Researcher: The target is an RNP-1 like RNA-binding protein from Pedobacter.

Target sequence: MSIKLFVAGLPHNMTEIELLELFSNHVLVHELNIVKEGTRSLCYGFVQVQNQAFAQRAIDALNGKLIDNRKLVVRLANEKNPARTY

Starting nanobody, numbered sequentially: QVQLVESGGGLVQAGGSLRLSCAASGYTSSILADGWYRQAPGKERELVAGINVRTGNTYYADSVKGRFTISRDNAKNTVYLQMNSLKPEDTAVYYCAATVMTDRIKLYWGQGTQVTVSS

Modelled complex:
């Protein structure tokens, strides 16, 4: 069963391939997307990985990492957040 | 479409070695990462090793670190798993997997190859 991660704080010009490259140094990505309005990135997205252990490995490696002077957010989707990530 | 075909499985005695290969065909320039998974009877399929195609960076499950090595021949679109110091608990069906960019990024699977490690 795959686990979905929420990812935010992305640079406006980051592509899905570039985001995959960050994750693929630590975990095998099952699925990935960046949420867009038309062609414009909304600077957040989702990454699916194999299980809880690999999700935590990705969080440990990437959450809080500075990219273009912004802190990357990586957390489990639906973590105590009432947002519509369900 | 990308097709993945594993080979190299078989029966081996504990302490032995085995090398698995996974040949990719089809739209192989769209492959961004490869991995090996395994599934023992009654257990969940687990990631064993992965490799980033562009950077060559690798990562491993704790249970195989120091014993297994993943590598890739980018010219042949073939990923390998060198398995040394095999243990009976390594017995499983081993699957090649690839993260591929088509209309979106998703994971593709091979058919699997059986590895049986006897004591």
């Amino acid at each position: 069963m795959s686990i979905k991660l929420f990812v935010a704080g992305l640079p406006h010009n980051m592509t899905e391939i570039e985001l995959l490259e960050l994750f693929s140094n630590h975990v095998l990505v099952h699925e990935l997307n960046i949420v867009k309005e038309g062609t414009r990135s909304l600077c957040y997205g989702f990454v699916q990985v194999q299980n809880q252990a690999f999700a935590q490995r990705a969080i440990d490696a990437l959450n809080g990492k500075l990219i273009d002077n912004r802190k990357l957010v990586v957390r489990l989707a639906n973590e105590k957040n009432p947002a519509r990530t369900y | 479409q990308v097709q993945l075909v594993e080979s190299g499985g078989g029966l081996v005695q504990a302490g032995g070695s085995l090398r698995l290969s996974c040949a990719a065909s089809g739209y192989t320039s769209s492959i961004l990462a490869d991995g090996w998974y395994r599934q023992a009877p009654g257990k969940e399929r687990e990631l064993v090793a992965g490799i980033n195609v562009r950077t060559g960076n690798t990562y491993y499950a704790d249970s195989v670190k120091g014993r297994f090595t993943i590598s890739r021949d980018n010219a042949k679109n073939t990923v390998y798993l060198q398995m040394n110091s095999l243990k009976p608990e390594d017995t499983a069906v081993y699957y090649c997997a690839a993260t591929v960019m088509t209309d979106r990024i998703k994971l593709y699977w091979g058919q699997g190859t059986q590895v049986t490690v006897s004591s």

Modeller: However plausible they look, all the structures and binding effects here are computed, not measured.

Researcher: The first trial is A33→G + N57→A in the binder. A33 in CDR1 grazes target S24 and L28, while N57 in CDR2 packs against and hydrogen-bonds to target N25. Is this variant worth pursuing for binding?

Modeller: Yes, it is predicted to bind better and becomes the reference. G33 grazes only L28, A57 still rests on N25, and binder D62 gains a salt bridge to target R57. The smaller side chains may let the binder settle differently, though neither edit can take the credit alone.

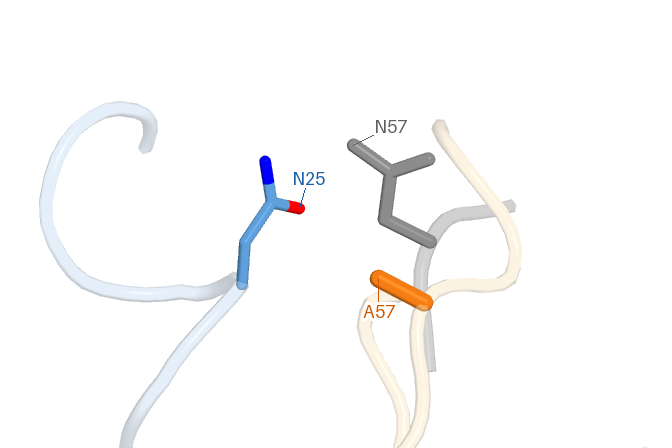
N57→A beside target N25, with the old side chain gray, the new one orange and target residues blue. Only one of the repeated predictions is pictured each time, with dashes for its possible hydrogen bonds; some don't hold up in repeat predictions, and the text doesn't count them.

Researcher: Any binding penalty from N52→Q + K106→Y? N52 in CDR2 hydrogen-bonds to target E21 and N25 and lies against S24. K106 in CDR3 just brushes target H30.

Modeller: Yes, a large predicted penalty. No reliable pose emerges, so there are no new contacts to explain it.

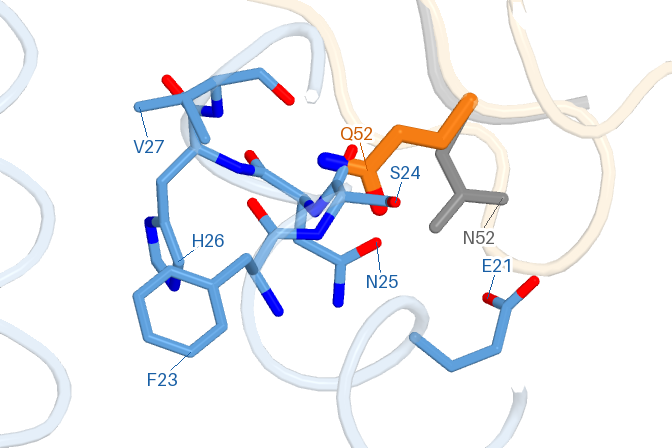
N52→Q laid onto the earlier pose, near target E21 and F23 through V27.

Researcher: Y59 in CDR2 covers target N25, H26, V27 and F54, hydrogen-bonding to the V27 and L28 backbone. I105 in CDR3 meets target E16, L20 and L32. Does Y59→V + I105→R tighten or loosen the modelled complex?

Modeller: It loosens it greatly, and the binder docks differently. V59 lands on target L20 and L32, while R105 reaches P11 and N13 and forms salt bridges with E18 and D68. Losing the ring and putting a charge against leucines could each undermine the original pose.

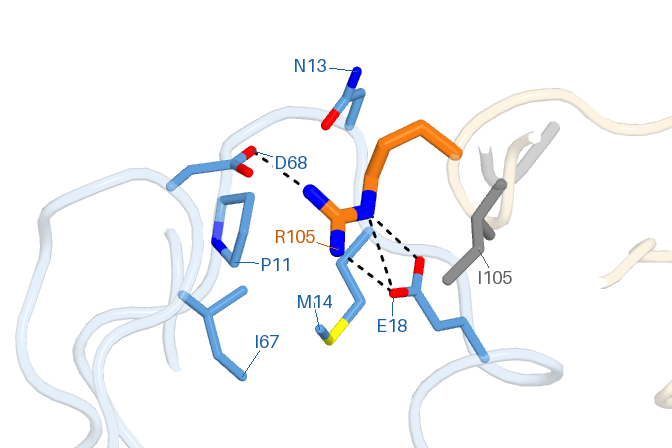
I105→R near target P11, N13, E18 and D68, with the old binder laid onto the new pose.

Researcher: I only have budget for variants that improve binding. Does Y59→F + M101→A qualify? Y59 has those same contacts, and M101 in CDR3 leans on target I17.

Modeller: It qualifies; predicted binding goes up, making this the reference. F59 gives up the hydrogen bonds but keeps the packing and adds L28, while A101 hardly reaches I17. The ring seems to matter more than its hydroxyl, though either edit could supply the gain.

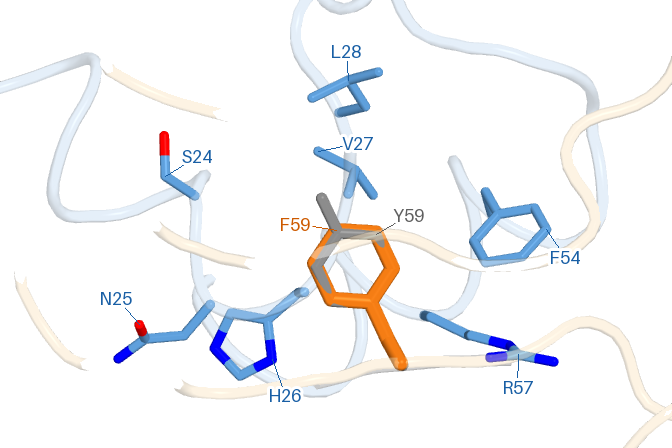
Y59→F among target S24 through L28, F54 and R57.

Researcher: Binder R54 in CDR2 forms a salt bridge with target E21. T99 in CDR3 packs against target L20 and V29 and hydrogen-bonds to the V29 backbone. Is R54→L + T99→I a stronger binder?

Modeller: No, it is predicted to be much weaker. L54 scarcely meets E21, and I99 sits on L28 and V29 without the hydrogen bond. Binder L107 also loses its backbone bond to target H30. Removing both polar anchors probably costs more than the added hydrophobic surface returns.

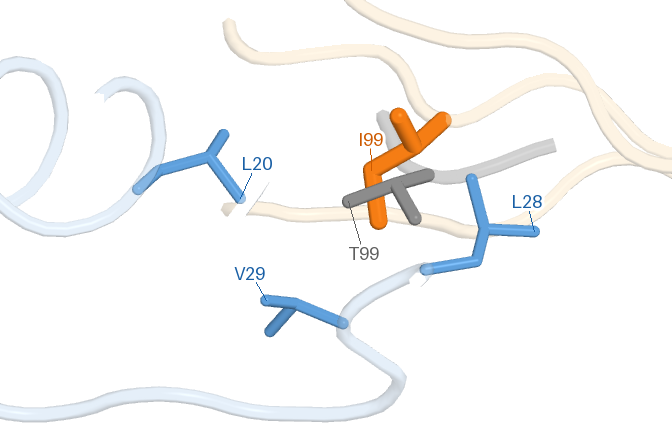
T99→I beside target L20, L28 and V29.

Researcher: The binder's L32, in CDR1, rests on target L20. Can L32→D out-bind the reference?

Modeller: No, it roughly ties in the prediction, so the reference stays. D32 still touches L20 and hydrogen-bonds to S24, while binder T99 slips off L20. The polar gain may offset the lost packing.

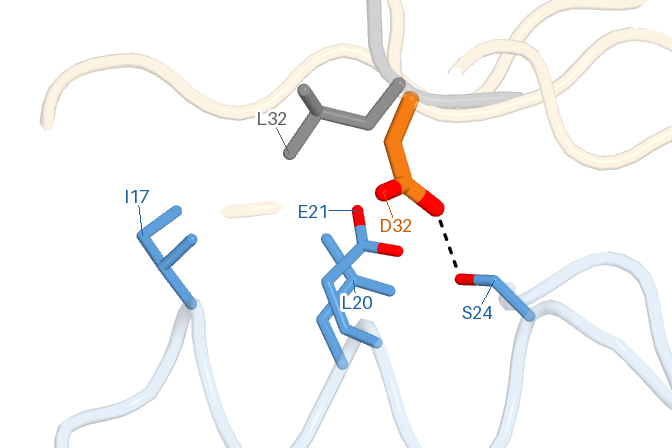
Binder L32→D near target I17, L20, E21 and S24.

Researcher: Is N52→R + I105→S worth pursuing? N52 bonds to target E21 and N25, and I105 lies on target E16, L20 and L32.

Modeller: No, predicted binding is far worse, with no dependable pose. Arginine may crowd position 52, or serine may leave the leucines uncovered, but no contacts are available to decide.

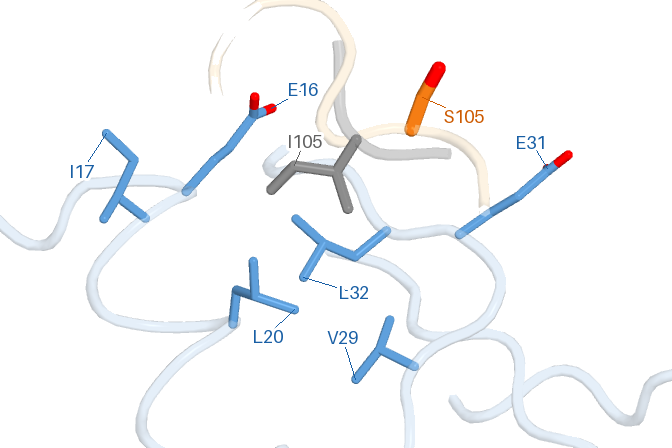
I105→S with target E16, I17, L20, V29, E31 and L32.

Researcher: Any penalty from N52→L + I105→V, replacing the same residues with the same contacts?

Modeller: Yes, a predicted penalty. L52 packs along target N25 through L28 without hydrogen bonds, and V105 keeps the leucines but loses E16. Binder T55, A57 and F59 all let go of N25, suggesting that the arrangement around it is disturbed.

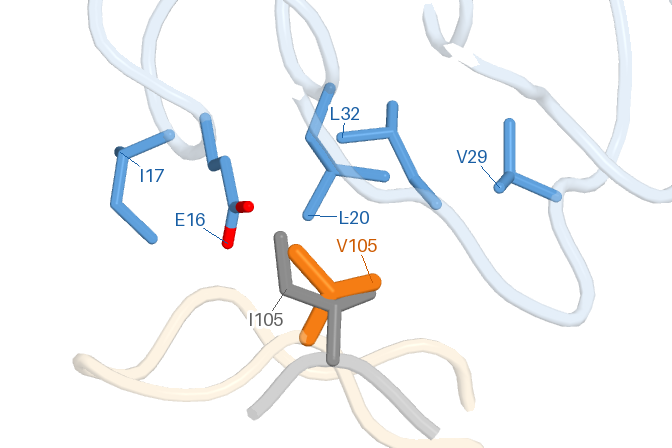
I105→V near target E16, I17, L20, V29 and L32.

Researcher: In the model, does L32→Y tighten or loosen the complex? That binder leucine packs only against target L20.

Modeller: It tightens the modelled complex and becomes the reference. Y32 spans I17, L20 and E21 on the target helix. This edit comes alone, so the gain is its own, probably because the broad ring covers more of the helix.

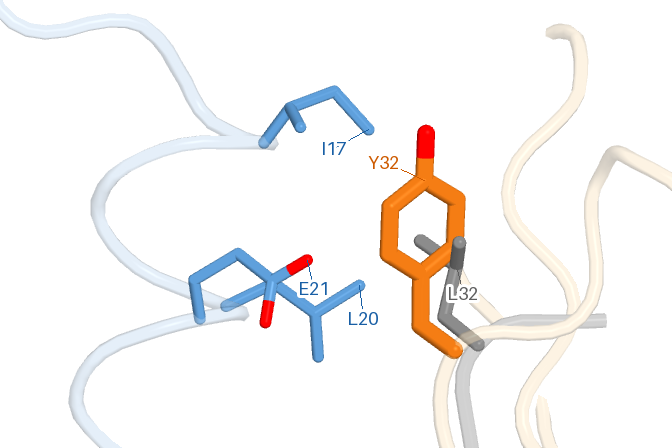
Binder L32→Y against target I17, L20 and E21.

Researcher: Does F59→Y + T99→Y earn a place in my budget? F59 covers target N25 through L28 and F54, and T99 holds target L20 and V29.

Modeller: It doesn't; predicted binding drops sharply and the pose shifts. Y99 keeps L20 and the V29 backbone bond, but Y59 has no stable contact, and binder Y37 leaves target H30. Tyrosine fits at 59 in earlier designs, so bulk at 99 is the likelier cause.

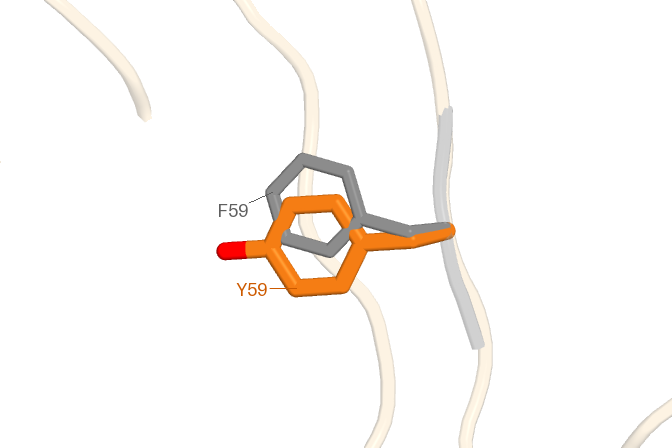
F59→Y with the old binder laid onto the new pose and no target residue close enough to draw.

Researcher: In this reference, N52 lies against target S24 and hydrogen-bonds to N25. Is the N52→D variant a stronger binder?

Modeller: No, it is predicted to bind about as well, and is not kept. D52 packs against S24 and N25 and bonds to the N25 backbone, while binder A57 loses N25. A similarly sized polar group seems able to do the same job.

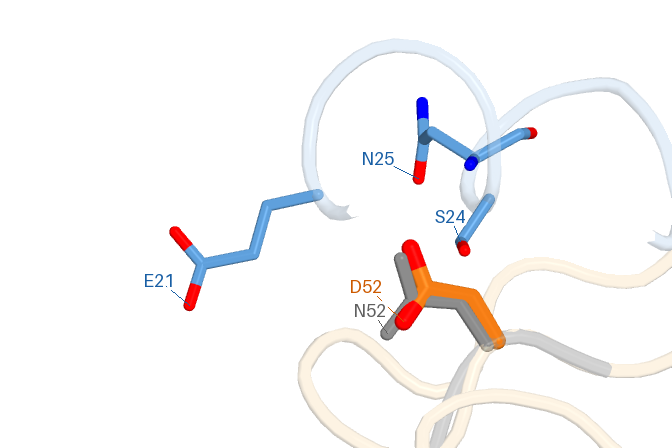
N52→D beside target E21, S24 and N25.

Researcher: Can Y32→K + G35→S out-bind the reference? Y32 spans target I17, L20 and E21, and G35 in CDR1 skims target L28.

Modeller: No, it falls far short in the prediction. K32 keeps only L20, S35 still skims L28, and binder L107 loses its backbone bond to H30. Reduced helix coverage may contribute, as may crowding by serine.

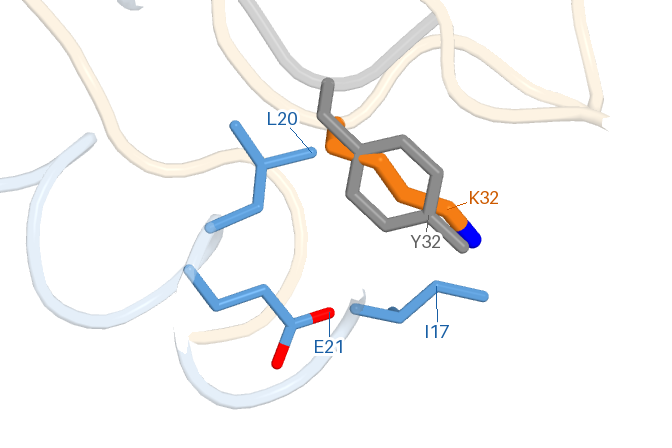
Y32→K near target I17, L20 and E21.

Researcher: Is Y32→R + T99→N worth pursuing? They replace the ring on that target helix and the threonine on target L20 and V29.

Modeller: No, it is expected to bind far worse. R32 touches only L20, with no salt bridge to E21. N99 keeps L20 and the V29 hydrogen bond but loses the V29 packing, and the backbone bond from binder L107 to H30 goes again. A hydrogen bond at 99 appears insufficient without the surrounding fit.

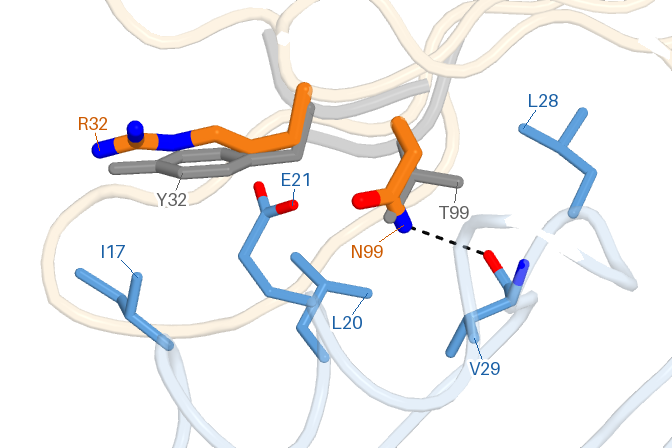
Y32→R + T99→N near target I17, L20, E21, L28 and V29.

Researcher: Any penalty from N52→H + F59→G? N52 meets target S24 and N25, and F59 covers target N25 through L28 and F54.

Modeller: Yes, a heavy one in the model. H52 keeps its contacts and adds a hydrogen bond to E21, but G59 merely grazes target R57, which loses its salt bridge with binder D62. The missing ring is the likelier cause.

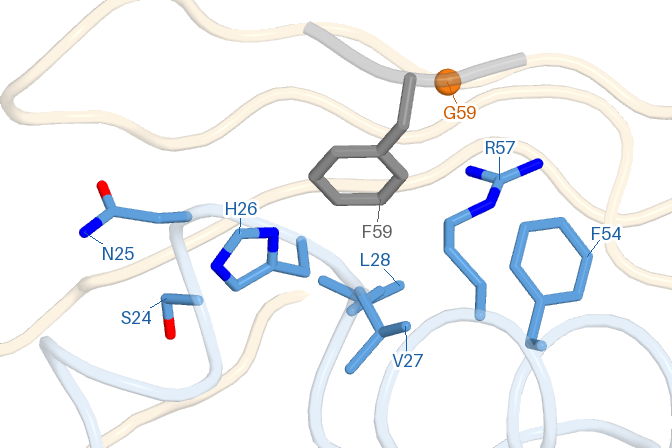
F59→G near target S24 through L28, F54 and R57.

Researcher: Does Y32→N + T99→V tighten or loosen the modelled complex? Y32 lies on target I17, L20 and E21, and T99 on target L20 and V29.

Modeller: It loosens it considerably. N32 touches L20 and hydrogen-bonds to E21 and S24, while V99 meets only L28. Valine resembles threonine in shape but lacks the hydroxyl to bond with V29, which may add to the cost of losing the ring.

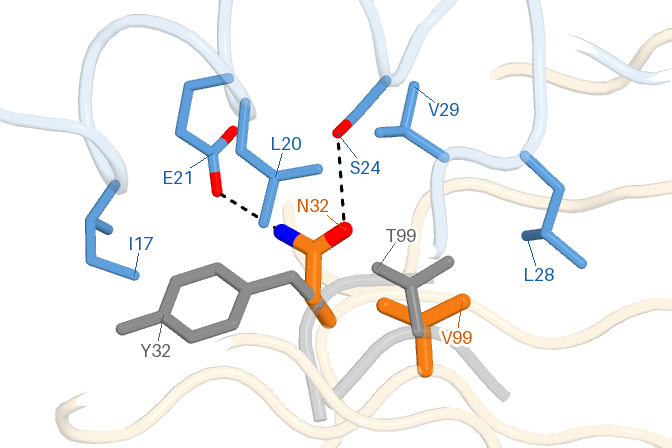
Y32→N + T99→V near target I17, L20, E21, S24, L28 and V29.

Researcher: Does F59→Y + L107→Q qualify for my budget? F59 covers target N25 through L28 and F54. L107 in CDR3 packs against target L28 and H30, pairing backbones with H30.

Modeller: It doesn't; predicted binding goes down. Y59 keeps the packing and bonds to the V27 and L28 backbone. Q107 bonds to H30 and the V29 backbone but loses L28 and the backbone pairing. The added hydrogen bonds apparently don't make up for those losses, though the edits can't be separated.

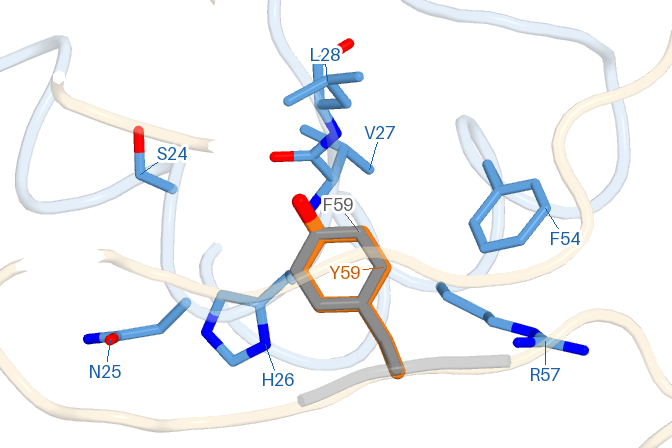
F59→Y among target S24 through L28, F54 and R57.

Researcher: G33 and G35 in CDR1 each skim target L28. Is G33→Y + G35→D a stronger binder?

Modeller: No, it is predicted to be far weaker, with no trustworthy pose. Contacts can't explain it, though there may be no room for a ring or a charge near L28.

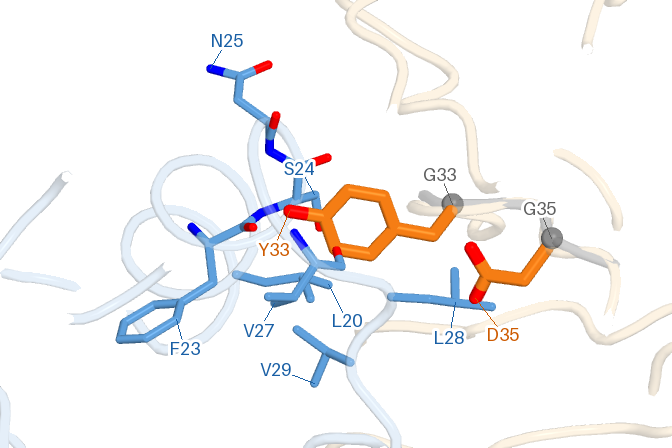
G33→Y + G35→D laid onto the earlier pose, near target L20, F23, S24, N25 and V27 through V29.

Researcher: Which design comes out best overall?

Modeller: The reference carrying L32→Y + A33→G + N57→A + Y59→F + M101→A. It has a confidently modelled interface and is predicted to bind far better than the start.

Its sequence is: QVQLVESGGGLVQAGGSLRLSCAASGYTSSIYGDGWYRQAPGKERELVAGINVRTGATFYADSVKGRFTISRDNAKNTVYLQMNSLKPEDTAVYYCAATVATDRIKLYWGQGTQVTVSS

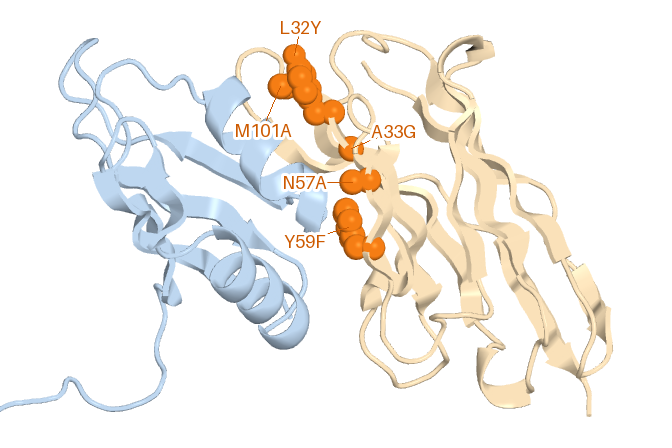
The final complex, with the target pale blue, the binder pale orange and side chains changed from the start as orange spheres.

Researcher: What does this target want from a binder?

Modeller: The predictions favor aromatic rings at binder positions 32 and 59: tyrosine across the target's I17, L20 and E21, and phenylalanine over its N25 through L28 and F54. In CDR3, they favor T99 bonding to the V29 backbone, with hydrophobic I105 on the target's leucines and L107 paired with H30.

Around that core, they favor a short polar residue at 52, asparagine or aspartate, facing target S24 and N25. Binder R54 and D62 supply salt bridges to target E21 and R57, and framework Y37 and L47 cover target L28. Binder positions 33, 35, 57 and 101 are small in the best design.

The predictions argue against removing either ring, replacing T99, putting polar side chains at 105 or 107, or adding bulk at 33 and 35. Those warnings rest on paired edits, so blame on any one position is tentative. Throughout, keeping the close packing appears to count for more than adding hydrogen bonds.